Engineer: The target is a DUF192 domain-containing protein from unclassified Chloroflexota: MAGHPLAIRNTTRDTTVAGRVTSARNFWTSFRGLMGRASIDPDEGLWMPGVTSIHMFFMRFPIDCAFLGSEAPDGTRPVIAVRHRLPPWIGLVWTVRGARGVLELAPGTLERSGTQVGDRLAFVDARRSGE

The starting nanobody, numbered sequentially, is: QVQLQESGGGLVQAGGSLRLSCAASGRTAGIFEMGWFRQAPGKEREFVATVGPFGILTVYADFVKGRFTLSRDNAKNMVYLQMNSLKPEDTAVYYCGAGGGHVIATLPEGYDYWGQGTQVTVSS

Predicted structure:
């Protein structure tokens, strides 16, 4: 297990989006991210900073995703766009203006957490957040 | 590991053209995205253009306005930026970047590998 993962809270809805979120920061992390996997755990997520578009080539399962904007002084980020159950191989999201990265989640997660465009998400230390 | 080498920079008069090239070498099998950024003195590194796997999913910055064309030769691990109708504000160091995964990044933190940069100077 690498270090301590993040947890993502929807502060607008007072819900937990995902309790085990990893940040993708380099070629190996991106290459090994979700592309080589057969599934994603319900509480798992992948934060990819700098990303404004998604293609699902080589993906083996659907995902939910939330494109997030710039971090505000209170540490939260706005949800700019969402996609539910983006399908493997054929799923595509054109460049999302204003996005500063994308949060990739298990399918159904956005619905379960009530997460919508305009909501505020907080990145918290999963170990300190009562995991 | 991946090495990126830019070439094709230089001095050109306003209205002129340049063609930048970027060659990728090393462990290139996992490179799905290659693109160009630029940095003028005192400014942040700025997105110019990028292209995803198979030479598709090309994205350009708004300021390009059809003046630049990005193309990719996957067989040679090369990406090219044809820059036409150059303006003095295009003066910058141009950097080639590369990344993997199922994503397209238009911000620098989304790229894993960078070249050393090539200077483009557009005189009035």
């Amino acid at each position: 297990m690498a270090g301590h993962p993040l947890a993502i809270r929807n502060t607008t809805r007072d819900t937990t989006v995902a309790g085990r979120v990893t940040s993708a920061r380099n070629f190996w992390t991106s290459f090994r991210g979700l592309m080589g996997r057969a599934s994603i755990d319900p509480d798992e997520g992948l934060w990819m900073p700098g990303v404004t578009s998604i293609h699902m080539f080589f993906m083996r399962f659907p995902i939910d995703c939330a494109f997030l904007g710039s971090e505000a002084p209170d540490g939260t980020r706005p949800v700019i766009a969402v996609r539910h159950r983006l399908p493997p191989w054929i799923g595509l999201v054109w460049t999302v203006r204003g996005a500063r990265g994308v949060l990739e989640l298990a399918p159904g997660t956005l619905e379960r957490s009530g997460t919508q465009v305009g909501d505020r998400l907080a990145f918290v230390d999963a170990r300190r957040s009562g995991e | 590991q991946v090495q990126l080498q830019e070439s094709g920079g230089g001095l050109v008069q306003a209205g002129g053209s340049l063609r930048l090239s970027c060659a990728a070498s090393g462990r290139t099998a996992g490179i799905f995205e290659m693109g160009w950024f630029r940095q003028a003195p005192g400014k942040e590194r700025e997105f110019v253009a990028t292209v995803g796997p198979f030479g598709i999913l090309t994205v350009y910055a708004d300021f390009v306005k059809g003046r630049f064309t990005l193309s990719r030769d996957n067989a040679k691990n090369m990406v090219y930026l044809q820059m036409n109708s150059l303006k003095p504000e295009d003066t910058a160091v141009y950097y080639c970047g590369a990344g993997g995964g199922h994503v397209i990044a238009t911000l620098p933190e989304g790229y894993d590998y960078w070249g050393q940069g090539t200077q483009v100077t557009v005189s009035s």

Analyst: All structures and binding effects here are model predictions, not laboratory measurements.

Engineer: What does L57→F + T106→V do to the nanobody?

Analyst: Computed binding goes down, and the complex becomes too uncertain to interpret. In CDR2, L57 originally rests against target H55, L92 and W94, while CDR3's T106 hydrogen-bonds to target G50 and T52. Crowding at 57 or losing threonine's hydroxyl could be responsible.

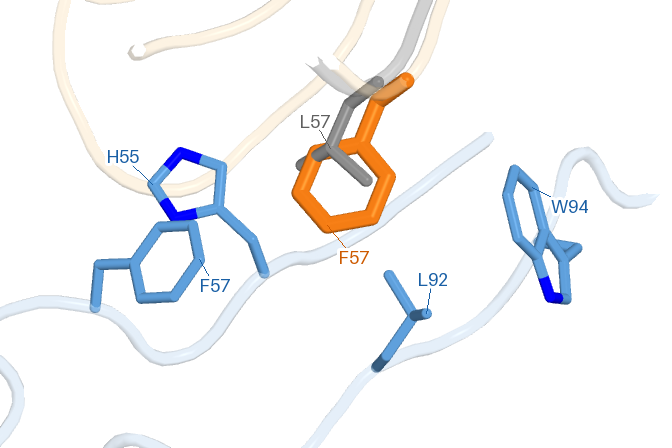
L57→F near target H55, F57, L92 and W94, with the old side chain gray, the new orange and the target blue. Here and below, any dashes link polar atoms that lie close in one sampled model; the text goes by what most predictions agree on, which may be fewer bonds.

Engineer: And G101→S, in CDR3?

Analyst: Predicted affinity is essentially unchanged, so the starting design remains the incumbent. Serine keeps glycine's backbone hydrogen bond to target H55 and adds nothing.

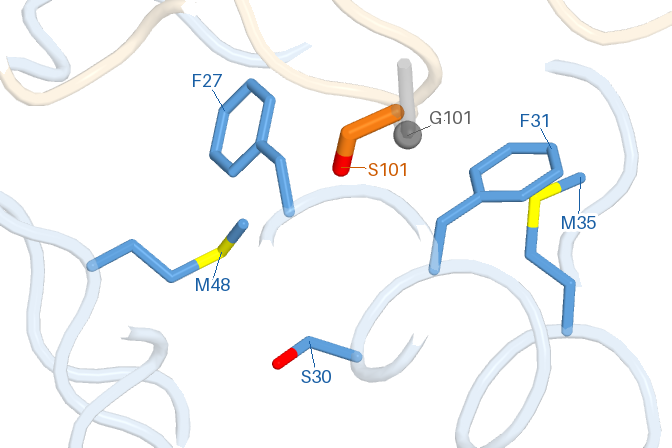
G101→S near target F27, S30, F31, M35 and M48.

Engineer: What about G101→M + D112→H?

Analyst: This is predicted to bind more tightly and becomes the incumbent. Methionine reaches target F31, M35 and F58, a hydrophobic patch suited to its greasy chain. In CDR3, H112 trades aspartate's contacts with target N26 and F27 for a hydrogen bond to S30. Either mutation could contribute.

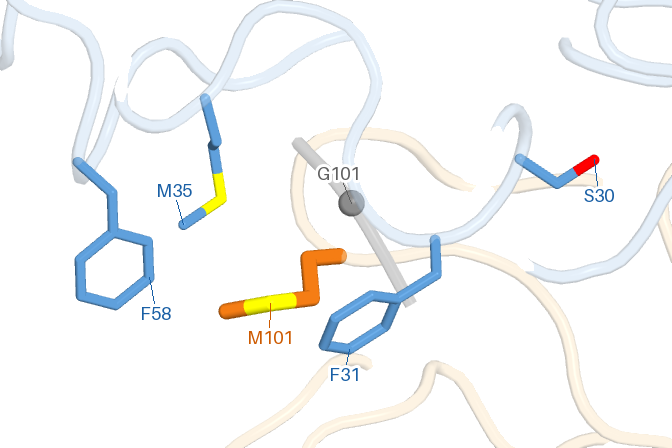
G101→M near target S30, F31, M35 and F58.

Engineer: How does L107→W fare, further along CDR3?

Analyst: Predicted affinity decreases, so leucine stays. It lies against target G50 and R100; the tryptophan variant cannot be placed reliably, leaving the cause unclear.

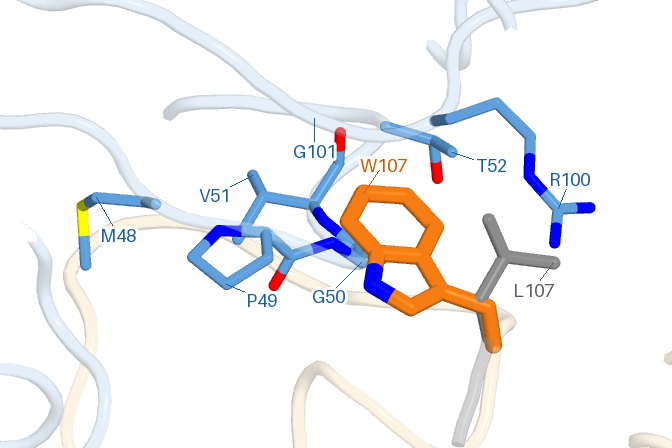
L107→W, overlaid on the earlier pose, near target M48, P49, G50, V51, T52, R100 and G101.

Engineer: And L57→Y + L107→G?

Analyst: Computed binding falls sharply, with no dependable structure. Tyrosine may crowd leucine's place beside target H55, L92 and W94, while glycine has no side chain to offer target R100. Their effects cannot be separated.

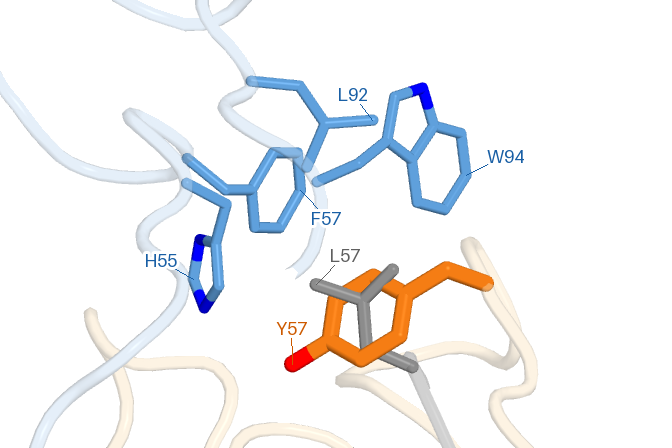
L57→Y near target H55, F57, L92 and W94.

Engineer: What happens with F54→Y in CDR2?

Analyst: Computed binding holds level, and the incumbent stands. Either ring leans on target F58, so the hydroxyl seems tolerated but unused.

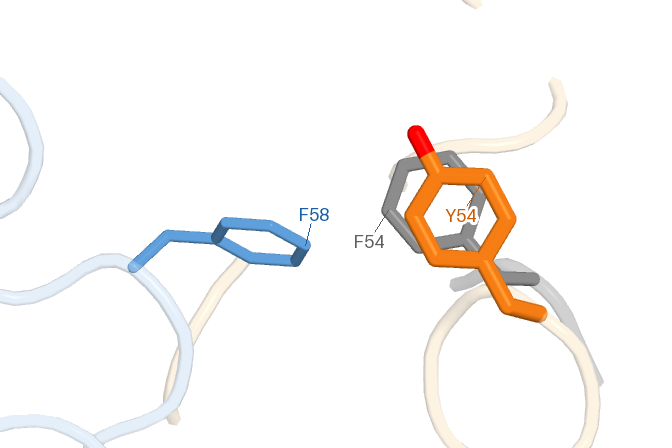
F54→Y beside target F58.

Engineer: And M101→F?

Analyst: Predicted affinity increases, making this the incumbent. Phenylalanine covers the same target F31, M35 and F58, although methionine's backbone hydrogen bonds are absent from this model. A rigid ring plausibly fits these aromatic neighbours better.

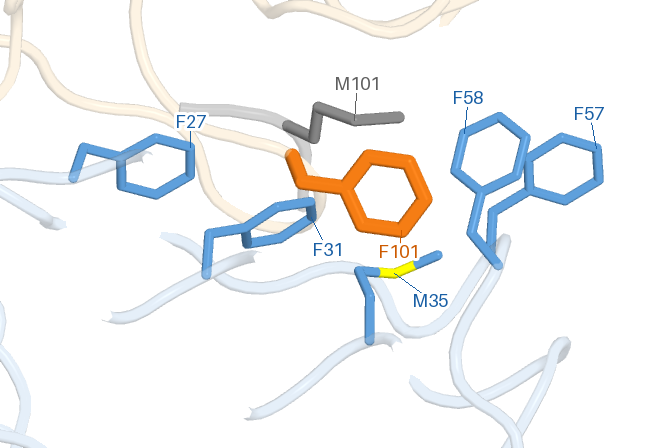
M101→F near target F27, F31, M35, F57 and F58.

Engineer: What does V103→T + L107→W do in CDR3?

Analyst: Computed binding goes up, and both mutations carry forward. Threonine keeps valine's contacts with target M48 and V51 and reaches I54. Tryptophan retains leucine's packing and adds hydrogen bonds to the backbone of target G50 and A99. Since it was unfavorable before F101 and T103 arrived, its effect apparently depends on context.

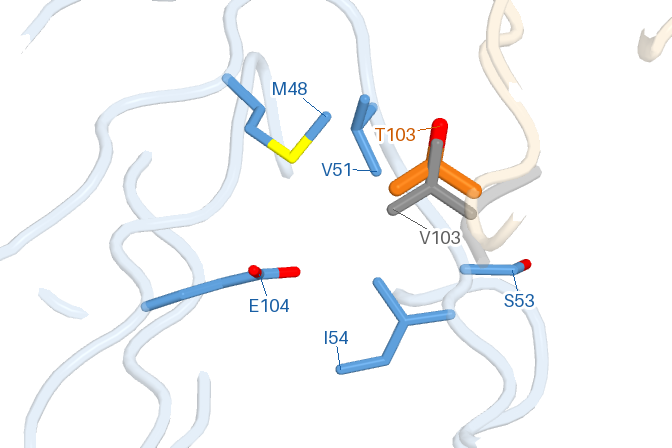
V103→T near target M48, V51, S53, I54 and E104.

Engineer: And G100→D + I104→Q in that loop?

Analyst: Predicted affinity drops steeply, and the binding geometry is uncertain. G100 only grazes target S30, while I104 pairs backbones with target T52 and S53. Aspartate might constrain the loop, or glutamine, lacking isoleucine's strand-favoring branch, might loosen that pairing.

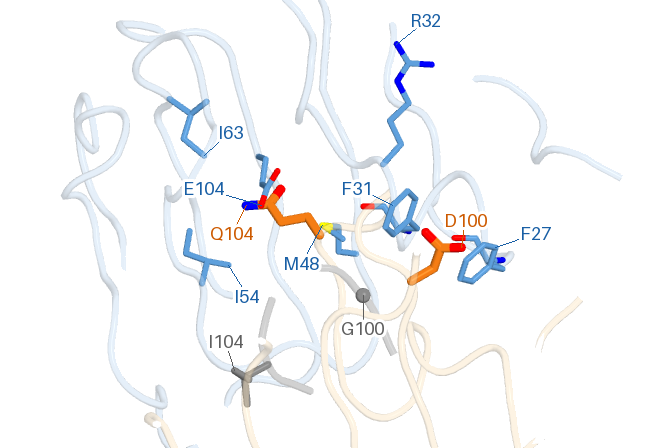
G100→D + I104→Q, overlaid on the earlier pose, near target F27, F31, R32, M48, I54, I63 and E104.

Engineer: What about H102→T, also in CDR3?

Analyst: The variant is predicted to bind more weakly, so histidine stays. Threonine preserves the backbone pairing with target H55 and touches M35, but loses M48 and the hydrogen bond to E104. It is probably too short to reach that carboxylate.

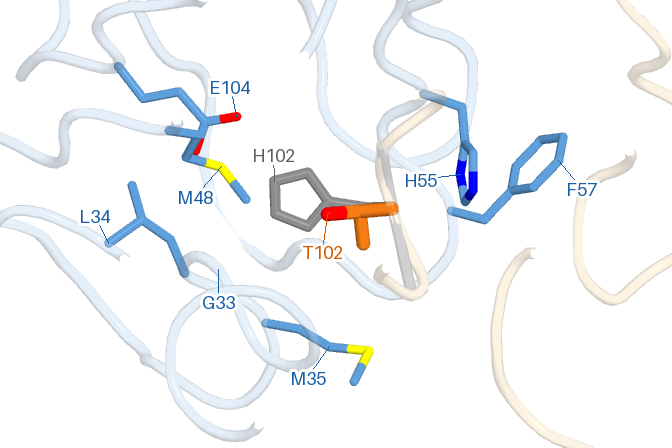
H102→T near target G33, L34, M35, M48, H55, F57 and E104.

Engineer: How does I31→L do in CDR1?

Analyst: Computed binding rises, giving a new incumbent. The side chain switches from target F31 to F27, which nanobody Y113 stops touching. Leucine's branching may suit that ring, though the contacts alone don't explain the gain.

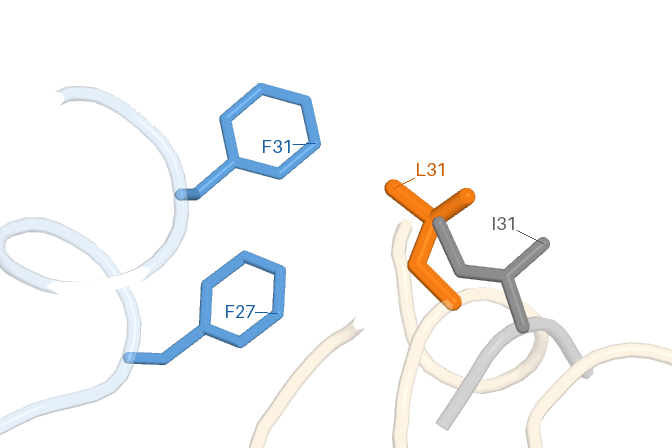
I31→L near target F27 and F31.

Engineer: And F101→Y?

Analyst: Predicted affinity decreases, and phenylalanine stays. In the incumbent, its ring also reaches target F27. Tyrosine gains contacts with target H55 and F31's backbone, but both it and nanobody L31 lose F27. The hydroxyl may unsettle this hydrophobic cluster.

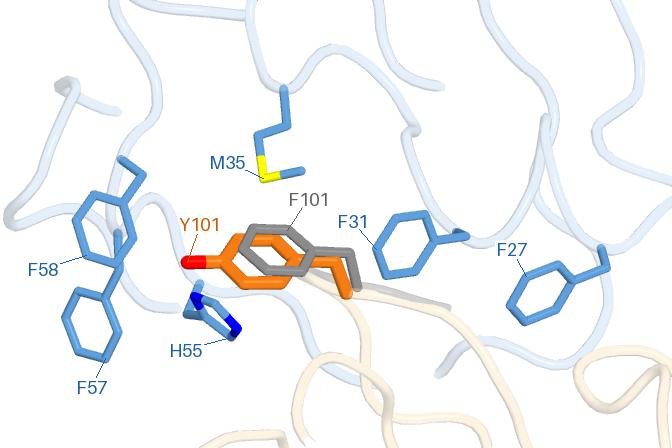
F101→Y near target F27, F31, M35, H55, F57 and F58.

Engineer: What about F101→G + W107→L?

Analyst: This is predicted to bind far more weakly. Glycine gives up the packing against target F27, F31, M35 and F58, and leucine lacks tryptophan's hydrogen bonds to target G50 and A99. Both losses probably matter, in unknown proportions.

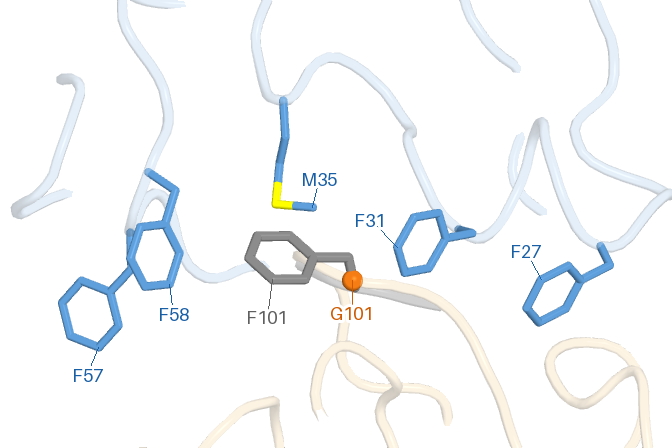
F101→G near target F27, F31, M35, F57 and F58.

Engineer: And F101→Y + T103→S?

Analyst: Computed binding goes down. Tyrosine again loses target F27, and serine, lacking threonine's methyl, keeps target V51 but loses M48. Tyrosine was unfavorable alone, so serine's share is unclear.

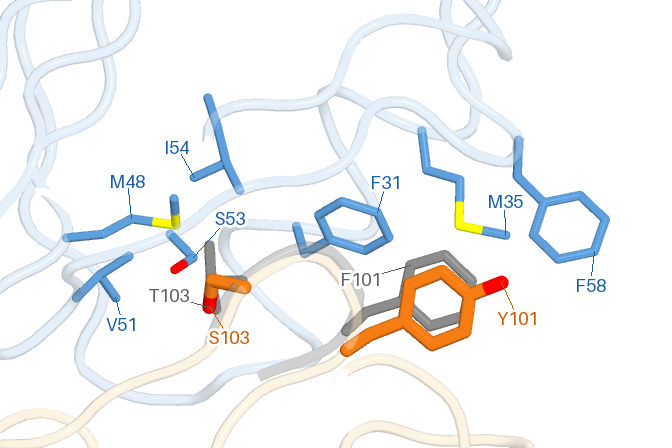
F101→Y + T103→S near target F31, M35, M48, V51, S53, I54 and F58.

Engineer: What does T103→W do?

Analyst: Predicted affinity falls a long way. Tryptophan adds target S30, G33 and I54 to threonine's contacts, but neighbouring nanobody H102 loses target M48 and its hydrogen bond to E104. The bulky ring seems to displace more valuable interactions.

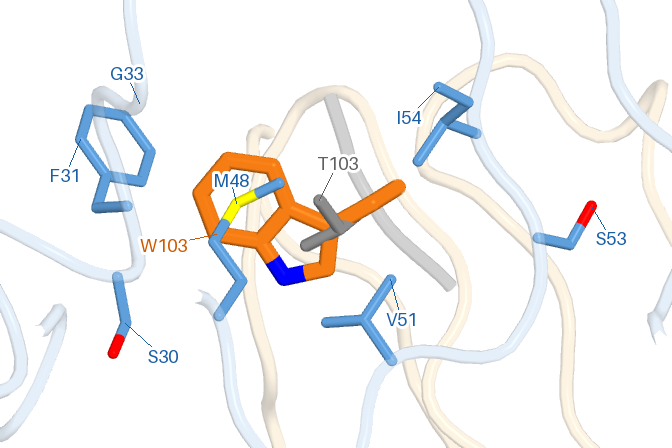
T103→W near target S30, F31, G33, M48, V51, S53 and I54.

Engineer: And L31→N + T103→S?

Analyst: Weaker binding is predicted. Polar asparagine leaves target F27 and only brushes F31, while serine again loses target M48. Either loss of nonpolar packing could explain it.

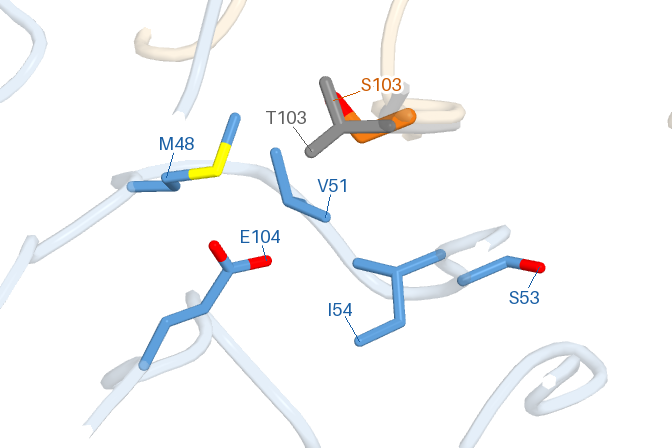
T103→S near target M48, V51, S53, I54 and E104.

Engineer: How about F32→M + T106→N?

Analyst: Computed binding goes down sharply, leaving no trustworthy structure. In the incumbent, CDR1's F32 rests on target F27, and T106 hydrogen-bonds to target G50 and T52. Methionine lacks the ring and asparagine has different hydrogen-bonding geometry, so either could be responsible.

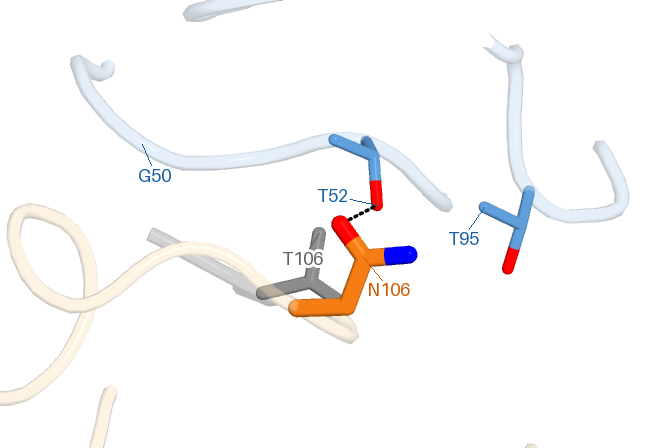
T106→N near target G50, T52 and T95.

Engineer: And L31→G + H112→R?

Analyst: Predicted affinity decreases. Glycine makes no lasting contact, and arginine moves to target W28, abandoning histidine's packing on N26 and F27 and its hydrogen bond to R25's backbone. Both withdraw from target F27, a plausible cause.

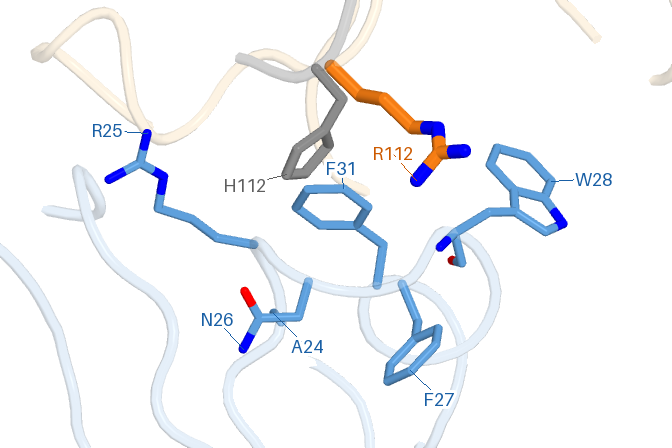
H112→R near target A24, R25, N26, F27, W28 and F31.

Engineer: Which design comes out best?

Analyst: The incumbent carrying I31→L + G101→F + V103→T + L107→W + D112→H. It has a confidently modelled interface and is predicted to bind far more tightly than the start: QVQLQESGGGLVQAGGSLRLSCAASGRTAGLFEMGWFRQAPGKEREFVATVGPFGILTVYADFVKGRFTLSRDNAKNMVYLQMNSLKPEDTAVYYCGAGGFHTIATWPEGYHYWGQGTQVTVSS

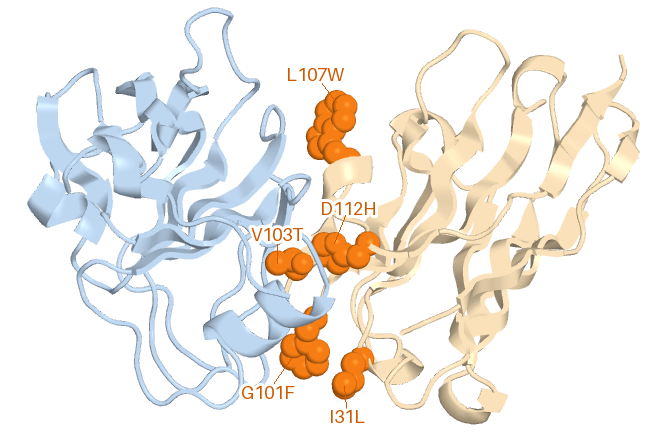
The final complex, with the target pale blue, the nanobody pale orange and side chains differing from the start as orange spheres.

Engineer: What does this target want from a binder?

Analyst: The predictions favor a CDR3 that pairs its backbone with target G50, T52, S53 and H55 while presenting well-fitted side chains. Nanobody position 101 prefers phenylalanine against target F27, F31, M35 and F58, with L31, F32 and H112 also gathered around target F27. Histidine at 102 reaches target E104, and threonine at 103 fits against target M48 and V51. With F101 and T103 present, tryptophan suits 107, beside target R100.

They also favor keeping nanobody L57, G100, I104 and T106, though these changed only in pairs. Avoid tyrosine at 101, threonine at 102 and tryptophan at 103, and be wary of extra contacts that displace those with target F27 or E104.